# A nanobody against a DUF1934 protein

A protein face built largely of β-strands poses a chemical problem: a binder must cover exposed nonpolar groups while accommodating the charged side chains among them. The target here, a DUF1934 domain-containing protein from Oscillospiraceae, presented such a face to a nanobody. All structures and outcomes below came from prediction rather than measurement, and real binding may differ.

Target sequence: MKEDYLIRIKGVQESEGEENEVELMTRGSFVQRGGSYYITYRETEATGYDGCTTTVKLDKAGTVSMLRFGPAPSQLVIEKGRRHICHYDTGHGAITMGIAADEIIADLSDRGGSLRFSYNLDINSSPFSKNTVNITVREA

Starting nanobody: QVQLVESGGGLVQAGGSLRLSCAASGSILSNYSTGWYRQAPGKQRELVAAIIDDGIKIYADSVKGRFTLSRDNAKNTVYLQMNSLKPEDTAVYYCNVFIKEAYWGQGTQVTVSS

The two are predicted to dock like this:
Amino acid sequence: MKEDYLIRIKGVQESEGEENEVELMTRGSFVQRGGSYYITYRETEATGYDGCTTTVKLDKAGTVSMLRFGPAPSQLVIEKGRRHICHYDTGHGAITMGIAADEIIADLSDRGGSLRFSYNLDINSSPFSKNTVNITVREA
Amino acid sequence: QVQLVESGGGLVQAGGSLRLSCAASGSILSNYSTGWYRQAPGKQRELVAAIIDDGIKIYADSVKGRFTLSRDNAKNTVYLQMNSLKPEDTAVYYCNVFIKEAYWGQGTQVTVSS
């Protein structure tokens, strides 16, 4: 039962005084394994990641990882109390992204639920955006 | 530092099968992800299949049911079994390992003739 879940993802990005919102409702997979939760879905043009598959992982420590499987695979680690670095090749030069978690609120079980997290993103150490992600998962 | 060597590509008739291998020069047991990507002429590189952590597998829709990803941890090797091949599967296939950053092999050509 690979894609037996209905997944709603709402992303809000605040940058330079502007707010952008994207919402995706799609079928995907939800797996509980080893005390971690894995939410997998395909991205669209509306999210800016068309052709990518995304896995959002919540581990036992409450850390969120966003893994993108596309032309340039990447991983963002969103951990309370620790700034993480992601190196990203834009095709026109590499950039360094810093990710600092603001809040992570999880209410997930083997039947689904919700995950909300927010983080501040910097690009080459310059503040760029604040991002909030809300995900709901339910059996389709 | 990880070095990846792909093998198993070649020319095959439509409906045929190939098995790709990716041998790693370092341990891949603790990697965040390991998998296969492909790039056809004039197209962006795309995911074919990946393994996350201890065995969560992801397949592109275009290959589900035809391709099987497996990993032999004792041999530090990832395999892609490709069955029921179609001309649309013609591409250079790349092995990928993600350990804080992406590592790529040199690629192996797969050509599927009609």

Residues are numbered sequentially along each chain, not by an antibody scheme, and belong to the nanobody unless marked as the target's. Each variant was compared with the parent sequence, the best design up to that point, which stayed in place unless a replacement is stated.

## The CDR2 surface

The first variant changed aspartate 53 to methionine and isoleucine 56 to leucine, both in CDR2, and was predicted to bind much more weakly. Asp53 had made a hydrogen bond to target Tyr38 and a salt bridge to target Lys57, while Ile56 lay against target Val31, Arg33 and Tyr38. No reliable complex emerged, perhaps because methionine cannot replace those polar bonds.

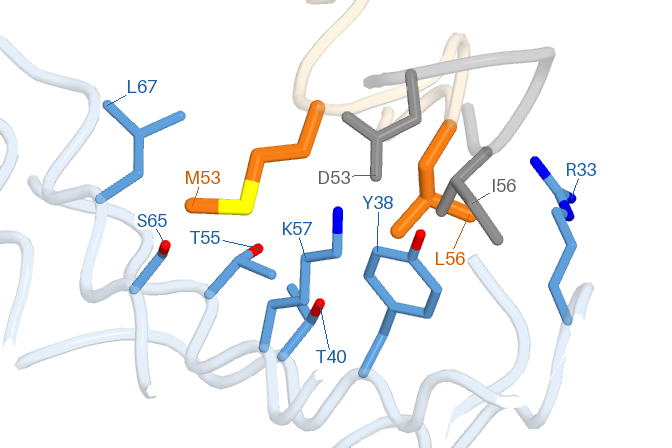
Aspartate 53 to methionine and isoleucine 56 to leucine near target Arg33, Tyr38 and Lys57, with old side chains gray, new ones orange and target residues blue. These views use one predicted model apiece and draw its polar contacts as dashes; the text counts only contacts that most of the models share.

Changing aspartate 53 to tryptophan and isoleucine 56 to valine was also predicted to impair binding severely. The nanobody again could not be placed with confidence. A bulky, neutral ring would offer target Lys57 no countercharge.

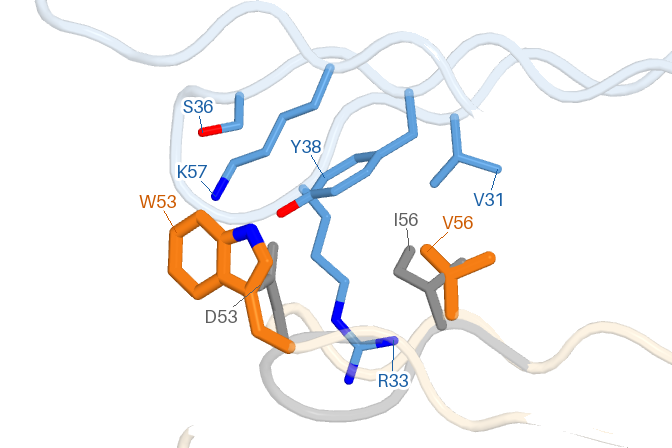
Aspartate 53 to tryptophan and isoleucine 56 to valine, laid onto the parent's pose near target Arg33, Tyr38 and Lys57.

With tyrosine 32 changed to valine in CDR1 and isoleucine 58 to phenylalanine in CDR2, predicted binding was weaker. Position 32 had no lasting contact in either form. Phe58 kept the isoleucine's contact with target Phe69 and added target Thr53, while Ser33 also reached target Phe69. These gains did not explain the decline.

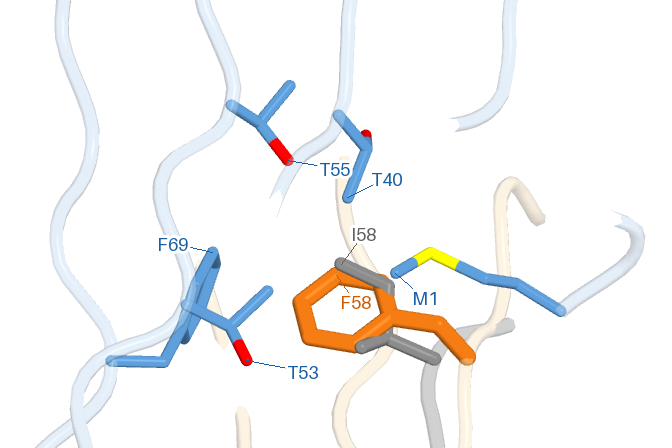
Isoleucine 58 to phenylalanine beside target Thr53 and Phe69.

## CDR2 and the CDR3 edge

A variant changing isoleucine 56 to valine and, in CDR3, glutamate 101 to arginine was predicted to bind more tightly. Val56 gave up target Val31 but retained target Arg33 and Tyr38. Whereas Glu101 had found no regular partner, Arg101 lay against target His87, and the backbones of Lys100 and target His87 formed a hydrogen bond. Framework Tyr37 also reached target Gly70. The new CDR3 attachment plausibly helped, although the changes were not separated. Both were carried forward in the new parent sequence.

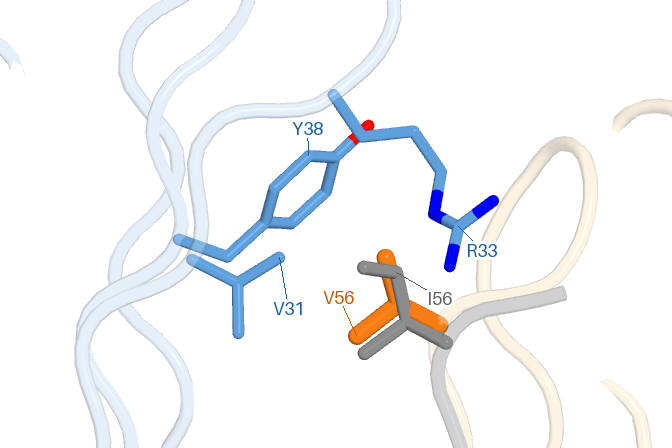
Isoleucine 56 to valine beside target Val31, Arg33 and Tyr38.

Tyrosine 59 to valine in CDR2, together with arginine 101 to leucine, was predicted to impair binding greatly. Tyr59 had stood clear of the target, and valine only grazed target Met1. Leu101 still met target His87, but the Lys100 backbone bond disappeared, which may have loosened this edge.

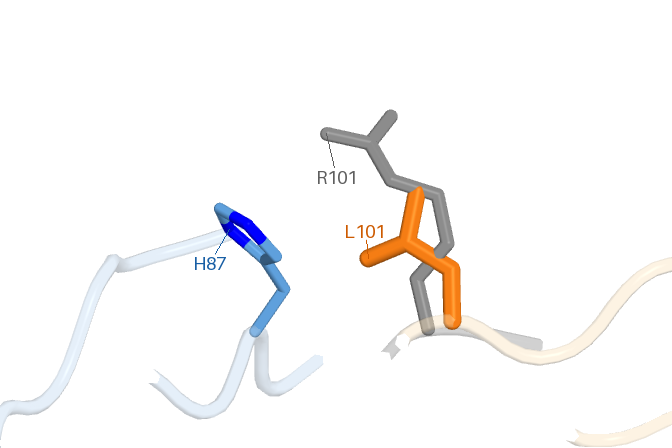
Arginine 101 to leucine beside target His87.

Much weaker binding was predicted for isoleucine 52 to leucine in CDR2 with phenylalanine 98 to leucine in CDR3. Ile52 had spanned target Tyr38, Thr55, Leu67 and Phe69; leucine kept only the tyrosine. Leu98 retained target Pro73 and Ser74 but lost the ring's contacts with target Gln75 and Cys86. Asp54 also took over target Tyr38 from Asp53, suggesting that CDR2 had shifted.

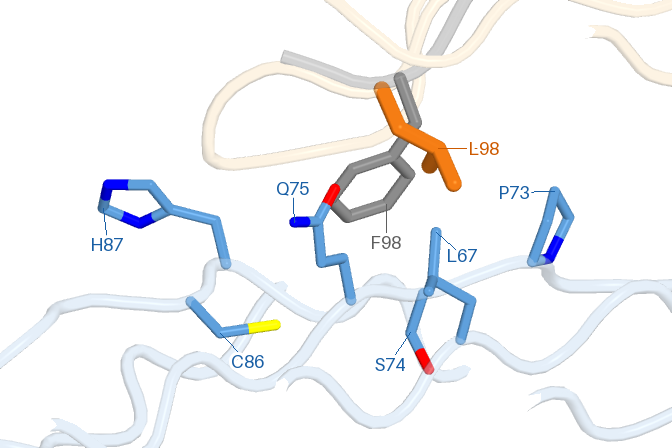
Phenylalanine 98 to leucine near target Pro73, Ser74, Gln75 and Cys86.

## Around target Tyr38 and His87

Next, aspartate 53 to serine and glycine 55 to serine gave a variant predicted to bind more weakly. Ser55 hydrogen-bonded to target Arg33, which glycine had only skimmed. Ser53, however, merely brushed target Tyr38 and could not form a salt bridge with target Lys57. The new bond apparently did not repay the lost carboxylate.

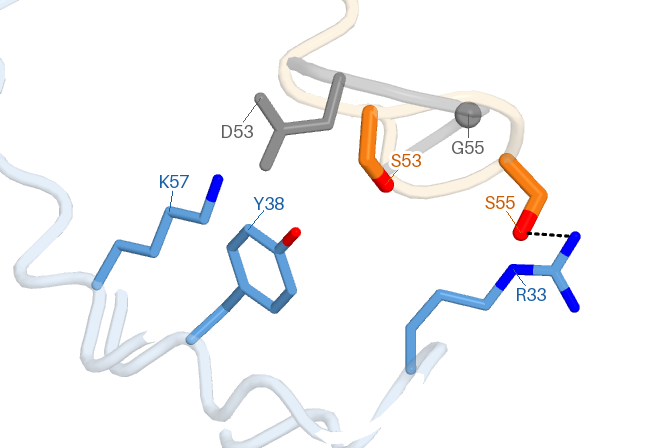
Aspartate 53 to serine and glycine 55 to serine near target Arg33, Tyr38 and Lys57.

The pairing of tyrosine 59 to arginine with arginine 101 to tyrosine was predicted to impair binding. Position 59 remained out of regular contact, and Tyr101 met target His87 as arginine had. The contacts left this result unexplained.

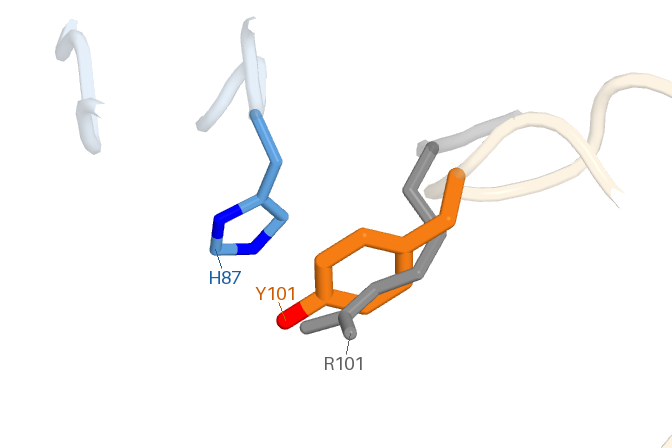
Arginine 101 to tyrosine beside target His87.

When isoleucine 52 was changed to leucine and arginine 101 to glutamine, predicted binding weakened. Gln101 preserved the contact with target His87, but Leu52 lost target Thr55 and Leu67, and Asp54 again replaced Asp53 at target Tyr38. This rearrangement in both Leu52 variants suggested that isoleucine's branching near the backbone helped seat CDR2.

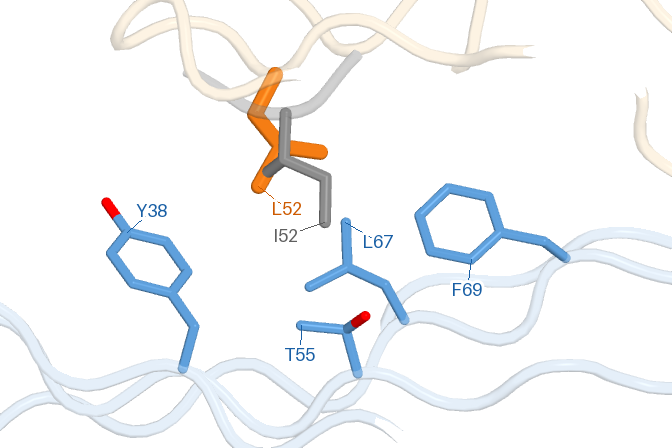
Isoleucine 52 to leucine among target Tyr38, Thr55, Leu67 and Phe69.

Aspartate 53 to valine, combined with lysine 100 to leucine, was predicted to weaken binding sharply. No dependable arrangement of the chains was found. Lys100 had bonded to target His87 through its backbone, which leucine could in principle also do, so the lost aspartate was the likelier cause.

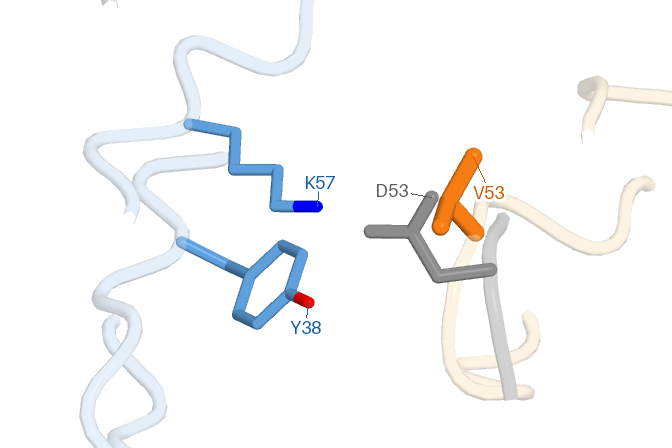
Aspartate 53 to valine near target Tyr38 and Lys57.

## The Pro73 loop and neighbouring target strands

A variant with lysine 57 changed to arginine in CDR2 and phenylalanine 98 to aspartate was predicted to bind more weakly. Arg57 lost the lysine's faint contact with target Met1. Asp98 kept none of the ring's contacts with target Pro73, Ser74, Gln75 and Cys86, probably because a short, charged side chain prefers water to this uncharged patch.

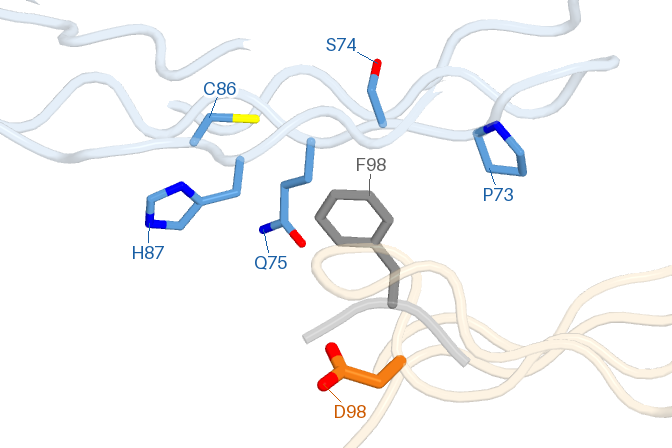
Phenylalanine 98 to aspartate near target Pro73, Ser74, Gln75 and Cys86.

Predicted binding fell steeply with aspartate 53 to isoleucine and phenylalanine 98 to threonine. The complex could not be modelled reliably. The pair removed both the charge facing target Lys57 and the ring covering target Pro73, and either loss could have contributed.

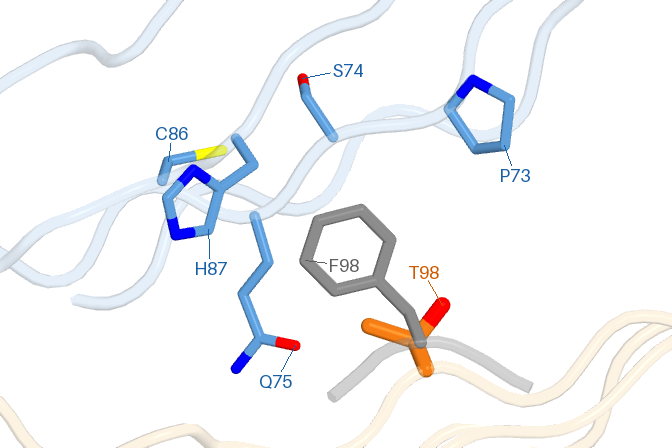
Phenylalanine 98 to threonine, laid onto the parent's pose near target Pro73, Ser74 and Gln75.

Within CDR3, phenylalanine 98 to valine and alanine 102 to leucine were together predicted to impair binding greatly. Val98 retained only target Gln75. Leu102 rested against target Pro73, which alanine had just grazed, but apparently did not compensate. In CDR2, Ile58 gained target Thr53 and Val56 lost target Arg33, hinting at a wider shift.

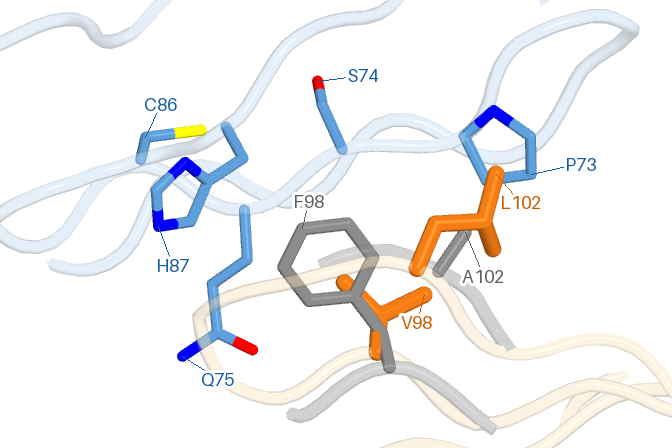
Phenylalanine 98 to valine and alanine 102 to leucine near target Pro73 and Gln75.

Changing aspartate 53 to arginine and tyrosine 59 to histidine was predicted to make binding much weaker. Neither new residue engaged the target consistently. Arginine's positive charge would be unwelcome beside target Lys57, and Asp54 instead bonded to that lysine and to target Tyr38. A neighbouring carboxylate seemed an inadequate substitute.

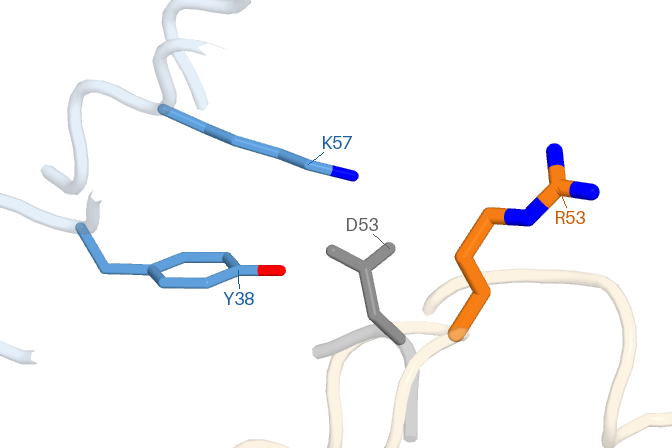
Aspartate 53 to arginine near target Tyr38 and Lys57.

For alanine 50 to serine and isoleucine 52 to tyrosine, both in CDR2, the prediction was far weaker binding. Both original residues had lain against target Phe69, and the variant had no trustworthy placement. Added polarity and bulk may have disrupted this nonpolar fit.

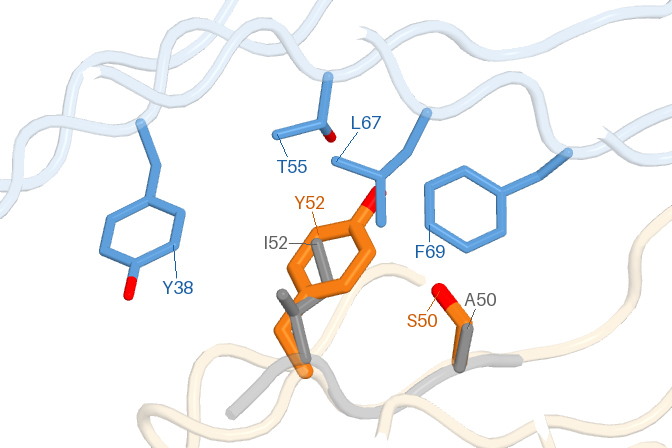
Alanine 50 to serine and isoleucine 52 to tyrosine, laid onto the parent's pose near target Tyr38, Thr55, Leu67 and Phe69.

The CDR3 changes phenylalanine 98 to leucine and isoleucine 99 to methionine were predicted to improve binding. Leu98 kept target Pro73 and Ser74 while releasing target Gln75 and Cys86. Met99 lightly touched target Gln75, where isoleucine had made no lasting contact, and Tyr37 lost target Gly70. These contacts did not explain the gain, but the result suggested that Leu52 had contributed to the earlier Leu98 variant's decline. Both changes entered the parent sequence.

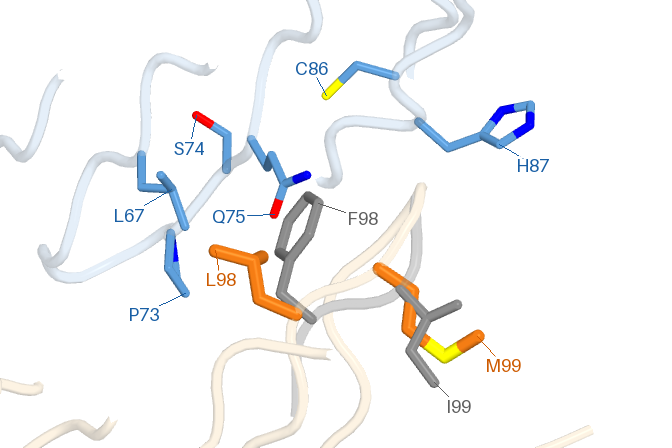
Phenylalanine 98 to leucine and isoleucine 99 to methionine near target Pro73, Ser74 and Gln75.

Leucine 98 to isoleucine, with arginine 101 returned to glutamate, was predicted to bind more weakly. Ile98 added target Phe69 and Gln75 to the leucine's contacts, whereas Glu101 only brushed target His87. The looser contact there may have outweighed the additions.

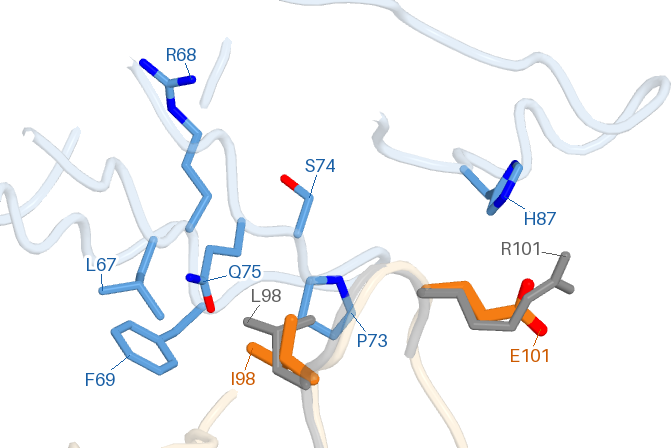
Leucine 98 to isoleucine and arginine 101 to glutamate near target Phe69, Pro73, Gln75 and His87.

## What this target wants from a binder

The best design carried isoleucine 56 to valine, phenylalanine 98 to leucine, isoleucine 99 to methionine and glutamate 101 to arginine. It was predicted to bind more tightly than the starting nanobody, with a confidently modelled interface.

Final nanobody: QVQLVESGGGLVQAGGSLRLSCAASGSILSNYSTGWYRQAPGKQRELVAAIIDDGVKIYADSVKGRFTLSRDNAKNTVYLQMNSLKPEDTAVYYCNVLMKRAYWGQGTQVTVSS

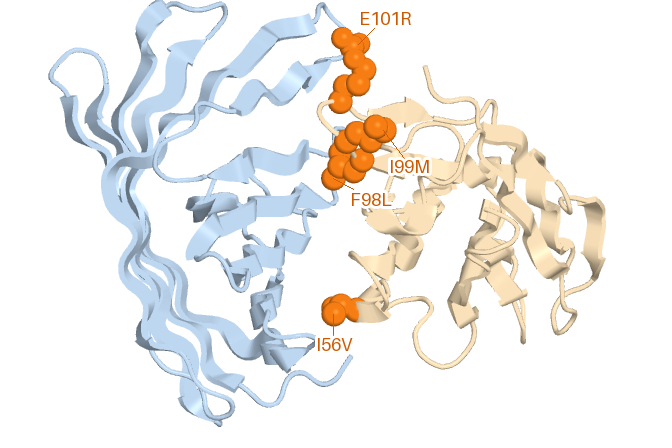
The final complex, with the target pale blue, the binder pale orange and side chains that differ from the start as orange spheres.

Because changes came in pairs, preferences at single positions remain inferences. The predictions most consistently favored Asp53 facing target Tyr38 and Lys57, beside Ile52 lying across target Tyr38, Thr55 and Phe69. Nonpolar Leu47, Ala50 and Ile58 also covered target Phe69, and valine was accommodated at 56. Asp54 and Asp61 paired with target Arg33 and Arg42, though neither was varied.

In CDR3, the predictions favored a sizeable nonpolar residue at 98, especially leucine paired with Met99, covering target Pro73 alongside framework Tyr37 and Trp104. They also favored Arg101 against target His87, with the adjacent Lys100 backbone bond intact.

They disfavored removing the carboxylate at 53, reshaping Ile52, replacing Arg101, or placing short or polar side chains at 98. Variants that replaced Tyr59 also fared worse despite its lack of regular contact, and added contacts alone were no guide to tighter predicted binding.